The target is a two-component system response regulator from unclassified Deltaproteobacteria, possibly a single domain of the full protein, and the binder is a nanobody (VHH). Residues are numbered sequentially along each chain, not by an antibody scheme.

Target sequence: MSKIIIYDADRIIRMLYEMELSELGYDVICSEDVSRCLEMITEAEPDVVVIDRKIGTIDGIDWFSIIRKHFPSLPLILAAAYHLDGSNRQEEIVDFYASKTADLADLKAKISEALNLRR

Starting nanobody: QVQLVESGGGLVQAGGSLRLSCAASGATSGLLLMTWFRQAPGKEREFVAAVTWSRGRTTYLPSVKGRFTISRDNAKNTVYLQMSSLKPEDTAVYYCGGLYFDSSSFGDFMDYWGQGTQVTVSS

Predicted starting complex, target first:
Amino acid sequence: MSKIIIYDADRIIRMLYEMELSELGYDVICSEDVSRCLEMITEAEPDVVVIDRKIGTIDGIDWFSIIRKHFPSLPLILAAAYHLDGSNRQEEIVDFYASKTADLADLKAKISEALNLRR
Amino acid sequence: QVQLVESGGGLVQAGGSLRLSCAASGATSGLLLMTWFRQAPGKEREFVAAVTWSRGRTTYLPSVKGRFTISRDNAKNTVYLQMSSLKPEDTAVYYCGGLYFDSSSFGDFMDYWGQGTQVTVSS
């Protein structure tokens, strides 16, 4: 069963993700505490990590870069509504960008694509 | 912007039933999840039930599971909370919440809340 860690600061958004993605058969772990990501990733051994743009740069710390450095082959997805621009550093570090949409379709598609990278 | 309006609260005797409604109006495209929370005097707001908008998946506070049913009518942008076997400890202001995609917050999801409706369960 594919395991996904998702970092997002909003409790209700985490509830939505857990409900929608578990229905697809994923083992989903959501957290607001990206500061413990290295420990959580080491312990859980997820197949994909999804990070909301806001939490991924909290307090001026670039958690995308930290995770990439410690887990070079772990698929990373940046979740946000828009691309910021064509030279956004976090978008260059991650494997996929997932648009936040009302139906979660893009996030679900990017998770599926990310899982194919693990094979 | 989204407006949420609750109705259906009131006074009911223990063991009784009540149906709450929450109607969403305004810019309601992008609705993802509707929720009910409640707050008794002197307590923190407590999650009660949620339903996903597209698929109708539900989850409940364990102490209300089997007694409360959340449902939705997508055509009317309305969610319901059918409460049965009511107990005095269910006395609270019930708040409807909606999780909504808001592109103006840099592509984040945003909560909207109603003003609440009082439910009072007497012994």

The site on the target comprises a helical face bearing Ile12, Ile13, Met15, Leu16, Tyr17, Met19, Glu20 and Glu23, together with nearby Lys54 and loops at Ala81–Tyr82 and Lys100–Leu104. All structures and outcomes described here are computed, not measured. Each step mutates the running best, initially the starting nanobody, and is compared with it.

The first step is Phe101Lys, in CDR3, where the phenylalanine only grazes target Lys100. Following this mutation, predicted binding is greatly reduced. The variant cannot be placed reliably on the target. A positive charge beside Lys100 may be unwelcome, or the loop may depend on a hydrophobic residue here.

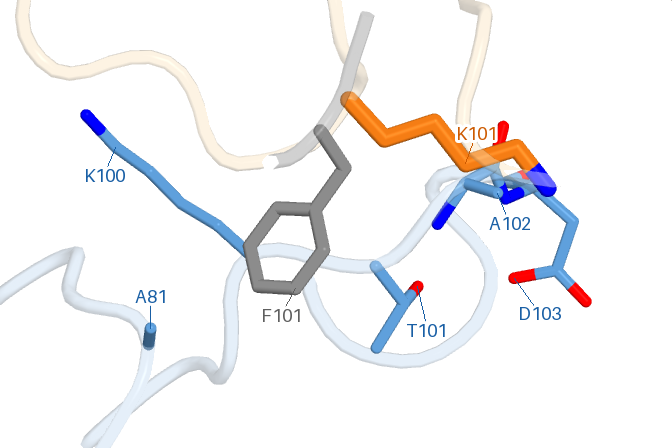
Phe101Lys overlaid on the earlier pose near target Lys100, Thr101 and Ala102, with the old side chain gray, the new one orange and target residues blue. Dashes in these pictures mark polar contacts in a single prediction; the description keeps to bonds found in a majority of the models.

Arg55Gln/Ser103Arg alters CDR2 Arg55, which lies near the like-charged target Lys108, and CDR3 Ser103, which has no stable partner on the target. The variant is predicted to bind neither more strongly nor more weakly, and is not kept. Neither new residue makes a persistent contact. Removing the possible repulsion brings no evident benefit, although the two mutations could offset each other.

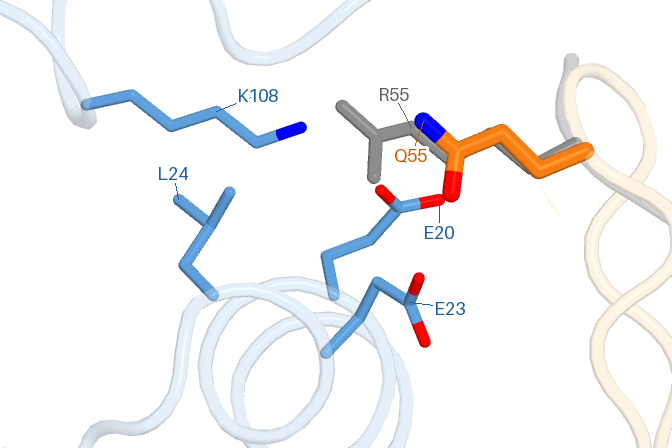
Arg55Gln near target Glu20, Glu23, Leu24 and Lys108.

Ser103Trp places a large aromatic group at the same CDR3 position, where serine makes no lasting contact. The predicted consequence for complex formation is a loss, and no dependable binding mode emerges. The contacts do not explain this, though the rigid ring might crowd the loop in a way that flexible arginine does not.

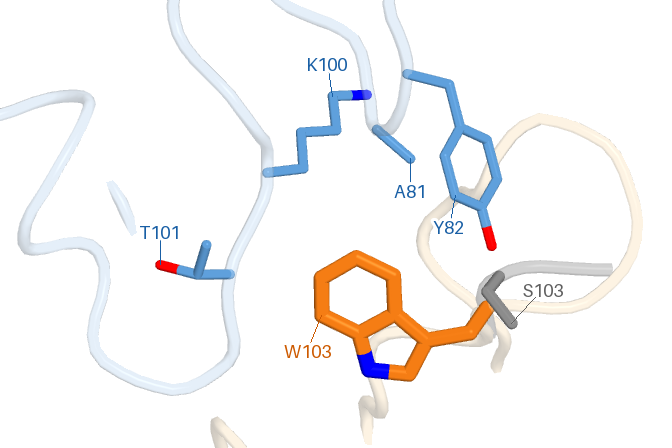
Ser103Trp overlaid on the earlier pose near target Ala81, Tyr82, Lys100 and Thr101.

Leu32Gly/Leu33Tyr replaces two CDR1 leucines, the first resting against target Leu16 and Ala102 and the second against Met15, Leu16 and Met19. In the model, this is a strongly affinity-reducing change, and the position of the nanobody becomes uncertain. Glycine may loosen the loop and tyrosine may fit the nonpolar patch poorly, but their effects cannot be separated.

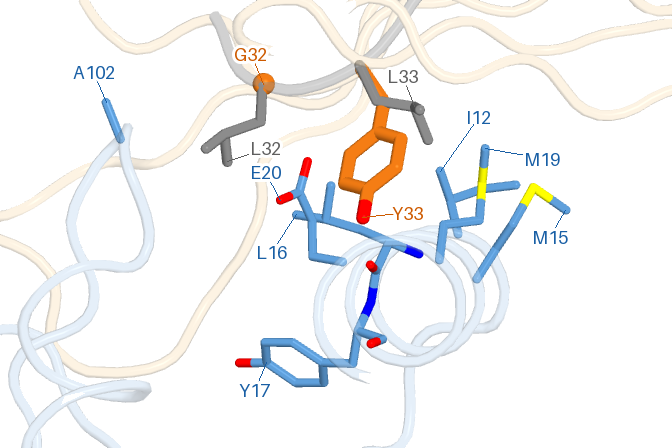
Leu32Gly/Leu33Tyr overlaid on the earlier pose near target Met15, Leu16, Met19 and Ala102.

Phe101Ser substitutes a small polar residue for the CDR3 ring that brushes target Lys100. Of the two designs, the running best is by far the better predicted binder. The variant has no well-defined placement. Since neutral serine fares as poorly as lysine, loss of hydrophobic bulk is a likelier common cause than charge.

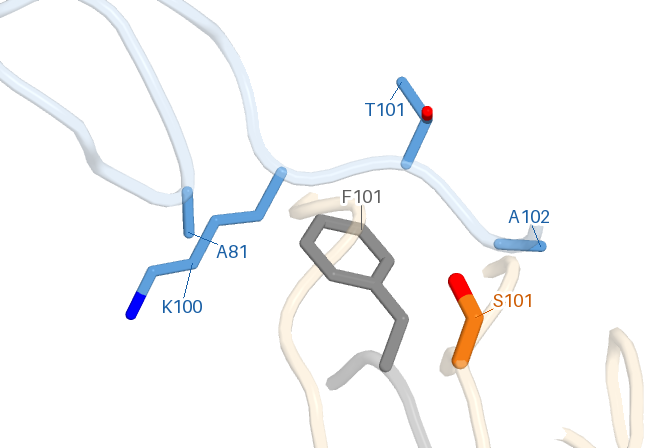
Phe101Ser near target Ala81, Lys100, Thr101 and Ala102.

Phe109Lys changes a CDR3 residue nestled among target Ile13, Tyr17, Lys100 and Leu104. Following the mutation, computed binding is reduced, and the arrangement of the complex is left unresolved. A charged amine probably suits this largely hydrophobic pocket poorly, especially with Lys100 bordering it.

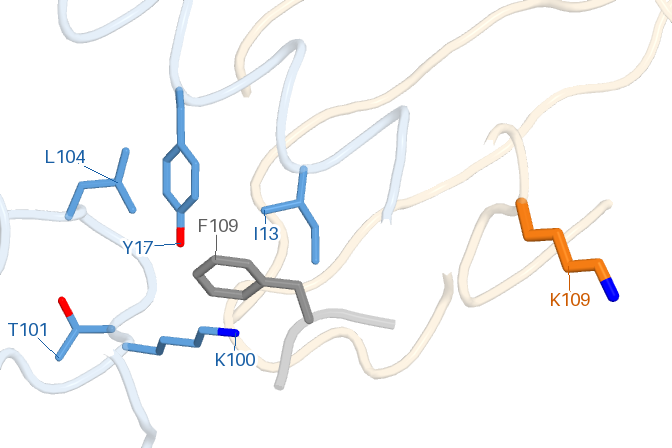
Phe109Lys overlaid on the earlier pose near target Ile13, Tyr17, Lys100 and Leu104.

Thr59Trp/Leu99Met is built next, altering CDR2 Thr59, which touches target Met19, and CDR3 Leu99, which meets Ile12, Ile13 and Leu16. The variant is predicted to be a much weaker binder, with no trustworthy docked structure. Tryptophan may be too large, or methionine may match the aliphatic patch less well than leucine; the pair does not distinguish these possibilities.

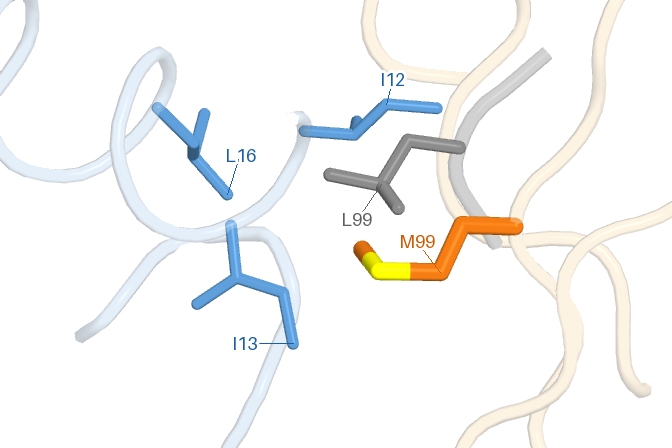
Leu99Met near target Ile12, Ile13 and Leu16.

Leu32Ala/Phe106Gly shrinks CDR1 Leu32, in contact with target Leu16 and Ala102, and CDR3 Phe106, which skims Ala81 and Tyr82. The modelled consequence is a gain in binding, and the variant becomes the running best. Ala32 still reaches Leu16, Gly106 lightly touches Tyr82, and binder Phe109 loses its contact with target Tyr17. Less bulk may let the loops settle more comfortably, but the contacts offer no clear explanation and neither mutation can be credited alone.

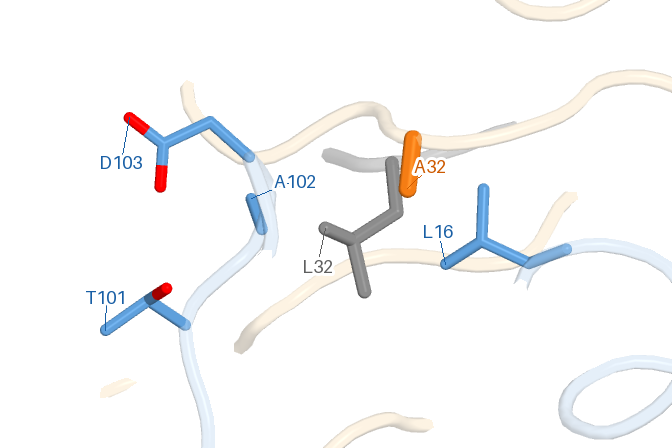
Leu32Ala near target Leu16, Thr101, Ala102 and Asp103.

Arg55Ser shortens the CDR2 arginine, which now lies against target Glu23 while remaining close to target Lys108. The mutation is predicted to enhance affinity and is carried forward. Ser55 forms a hydrogen bond with target Glu20. This bond may matter more than removal of the charge, since the earlier variant containing Gln55 also lacks the charge but shows neither the bond nor a gain.

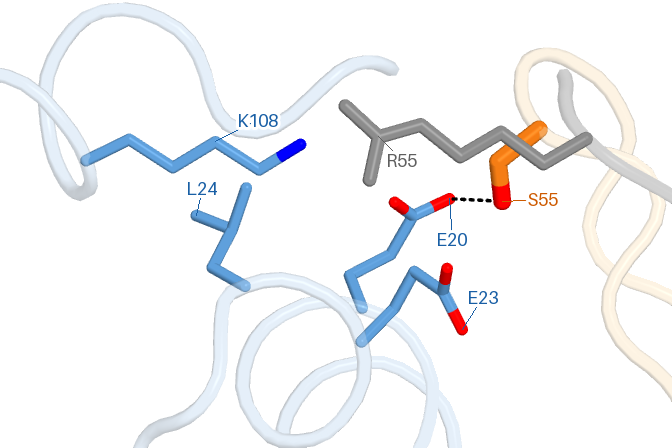
Arg55Ser near target Glu20, Glu23, Leu24 and Lys108.

Phe101Leu revisits the CDR3 phenylalanine, which in the running best contacts target Lys100, Thr101 and Ala102. Of the two designs, the better predicted binder is the variant, which is retained. Leu101 keeps the contacts with Lys100 and Thr101, while binder Phe109 no longer touches target Thr101. Together with the lysine and serine variants, this suggests that the position needs hydrophobic character but not an aromatic ring. The contacts alone do not show why leucine surpasses phenylalanine.

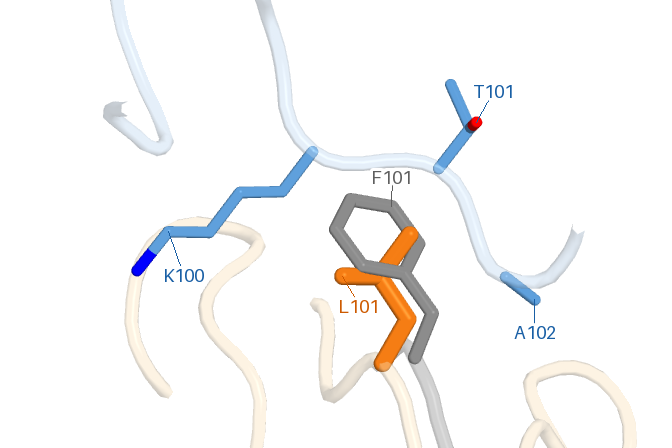
Phe101Leu near target Lys100, Thr101 and Ala102.

Asp111Gln neutralizes a CDR3 residue that lies against target Ile12 and near the similarly charged Asp10. Following the mutation, predicted binding is enhanced, giving a new running best. Gln111 preserves the Ile12 contact. Elsewhere, binder Ser54 gains a hydrogen bond to target Glu20, and binder Phe109 parts from target Ala102. Relief of repulsion between the two carboxylates is the likely reason for the gain.

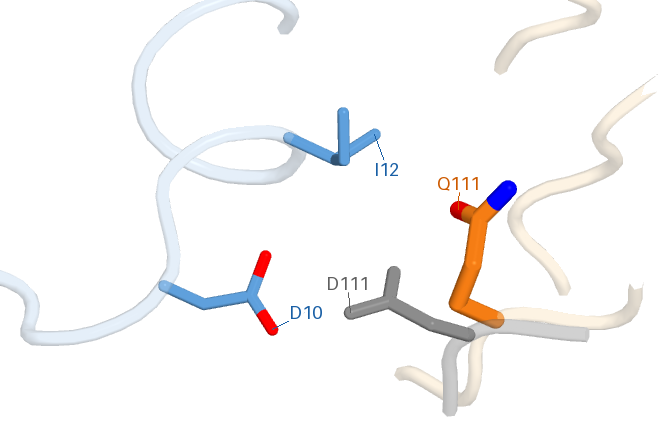
Asp111Gln near target Asp10 and Ile12.

Thr52Phe/Phe109Trp enlarges CDR2 Thr52, which contacts target Met19 and hydrogen-bonds to Glu20, and CDR3 Phe109, now against Ile13, Leu16 and Lys100. The variant is the weaker binder in the model and is set aside. Phe52 meets Met15, Leu16 and Met19 but gives up Glu20, while Trp109 adds Ala102, Leu104 and a hydrogen bond to Tyr17. Binder Leu33, Leu101 and Gln111 also find new partners, but binder Leu33 loses target Met15 and Met19, and binder Ala50 loses Met19. The new contacts apparently fail to compensate for the lost Glu20 bond and disturbed methionine packing, though neither mutation is tested alone.

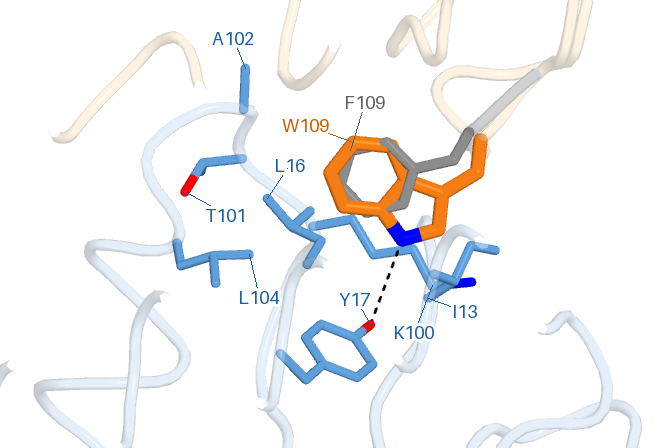
Phe109Trp near target Ile13, Leu16, Tyr17, Lys100, Ala102 and Leu104.

Thr59Ile exchanges the hydroxyl-bearing CDR2 residue beside target Met19 for a nonpolar one. The computed consequence is no appreciable difference, and the running best stands. Ile59 reaches both Met15 and Met19, but binder Arg57 loses contact with target Glu23, so the two effects may cancel.

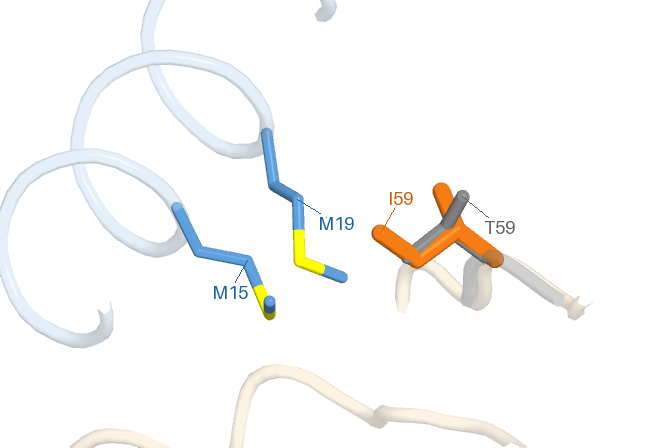
Thr59Ile near target Met15 and Met19.

Leu99Asn introduces an amide where the CDR3 leucine meets target Ile12, Ile13 and Leu16. This is predicted to be an affinity-reducing change and is not adopted. Asn99 retains only Ile12, and the hydrogen bond between binder Ser54 and target Glu20 disappears. A polar group probably cannot replace leucine against this aliphatic surface, despite its similar size.

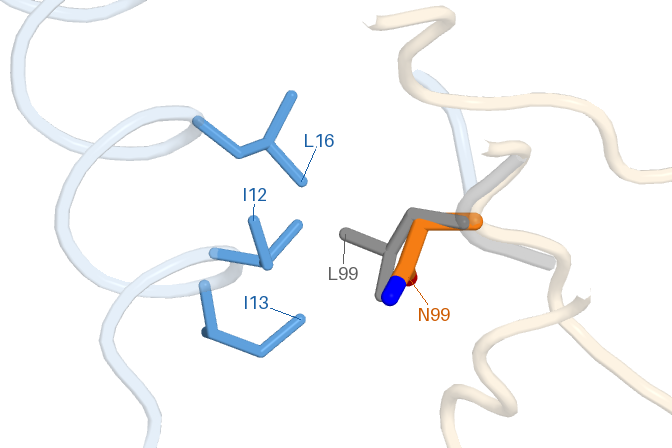
Leu99Asn near target Ile12, Ile13 and Leu16.

Ser55Asn alters the CDR2 serine that hydrogen-bonds to target Glu20. Of the two designs, neither is the better predicted binder, and serine stays. Asn55 also bonds to Glu20, although binder Thr52 loses its own bond to that residue. Either short hydrogen-bond donor appears adequate here.

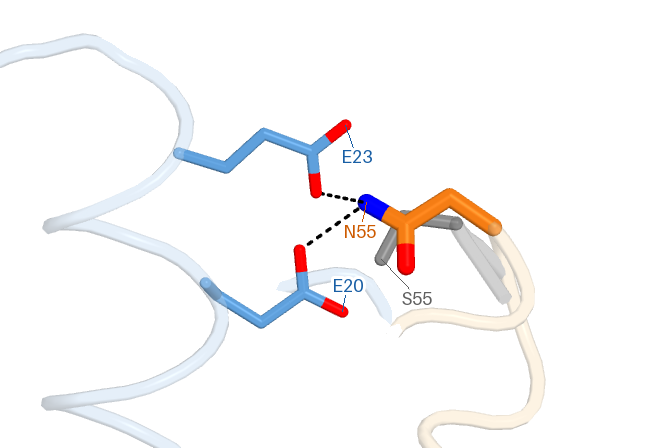
Ser55Asn near target Glu20 and Glu23.

The best design overall is Leu32Ala/Arg55Ser/Phe101Leu/Phe106Gly/Asp111Gln. It is predicted to bind far better than the starting nanobody, and its interface is modelled with confidence.

Final nanobody: QVQLVESGGGLVQAGGSLRLSCAASGATSGLALMTWFRQAPGKEREFVAAVTWSSGRTTYLPSVKGRFTISRDNAKNTVYLQMSSLKPEDTAVYYCGGLYLDSSSGGDFMQYWGQGTQVTVSS

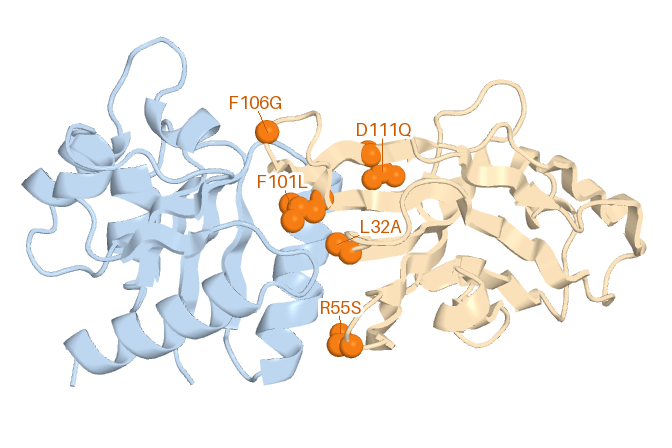
The final complex, with the target pale blue, the binder pale orange and side chains that differ from the start shown as orange spheres.

The predictions favor a binder that covers the target's nonpolar helical face with hydrophobic side chains. Binder Leu99 and Phe109 cover target Ile13 and Leu16, binder Leu33 spans target Met15, Leu16 and Met19, and framework Phe37 and Phe47 add contacts with target Ile12 and Met15, respectively. Leucine is preferred at binder position 101, against target Lys100 and Thr101, and small residues at 32 and 106 are favored as a pair. Around this core, the models favor short hydrogen-bond donors at binder positions 52, 54 and 55 for target Glu20, and a neutral residue at 111 near target Asp10. Binder Asp108 forms salt bridges with target Lys54 and Lys100 in both the starting and final designs, although it is never varied.

The predictions disfavor asparagine at binder position 99, lysine or serine at 101, lysine at 109, tryptophan at 103 and aspartate at 111. Large aromatic substitutions at 33, 52, 59 and 109 also warrant caution, since each appears only in a paired variant with weaker predicted binding.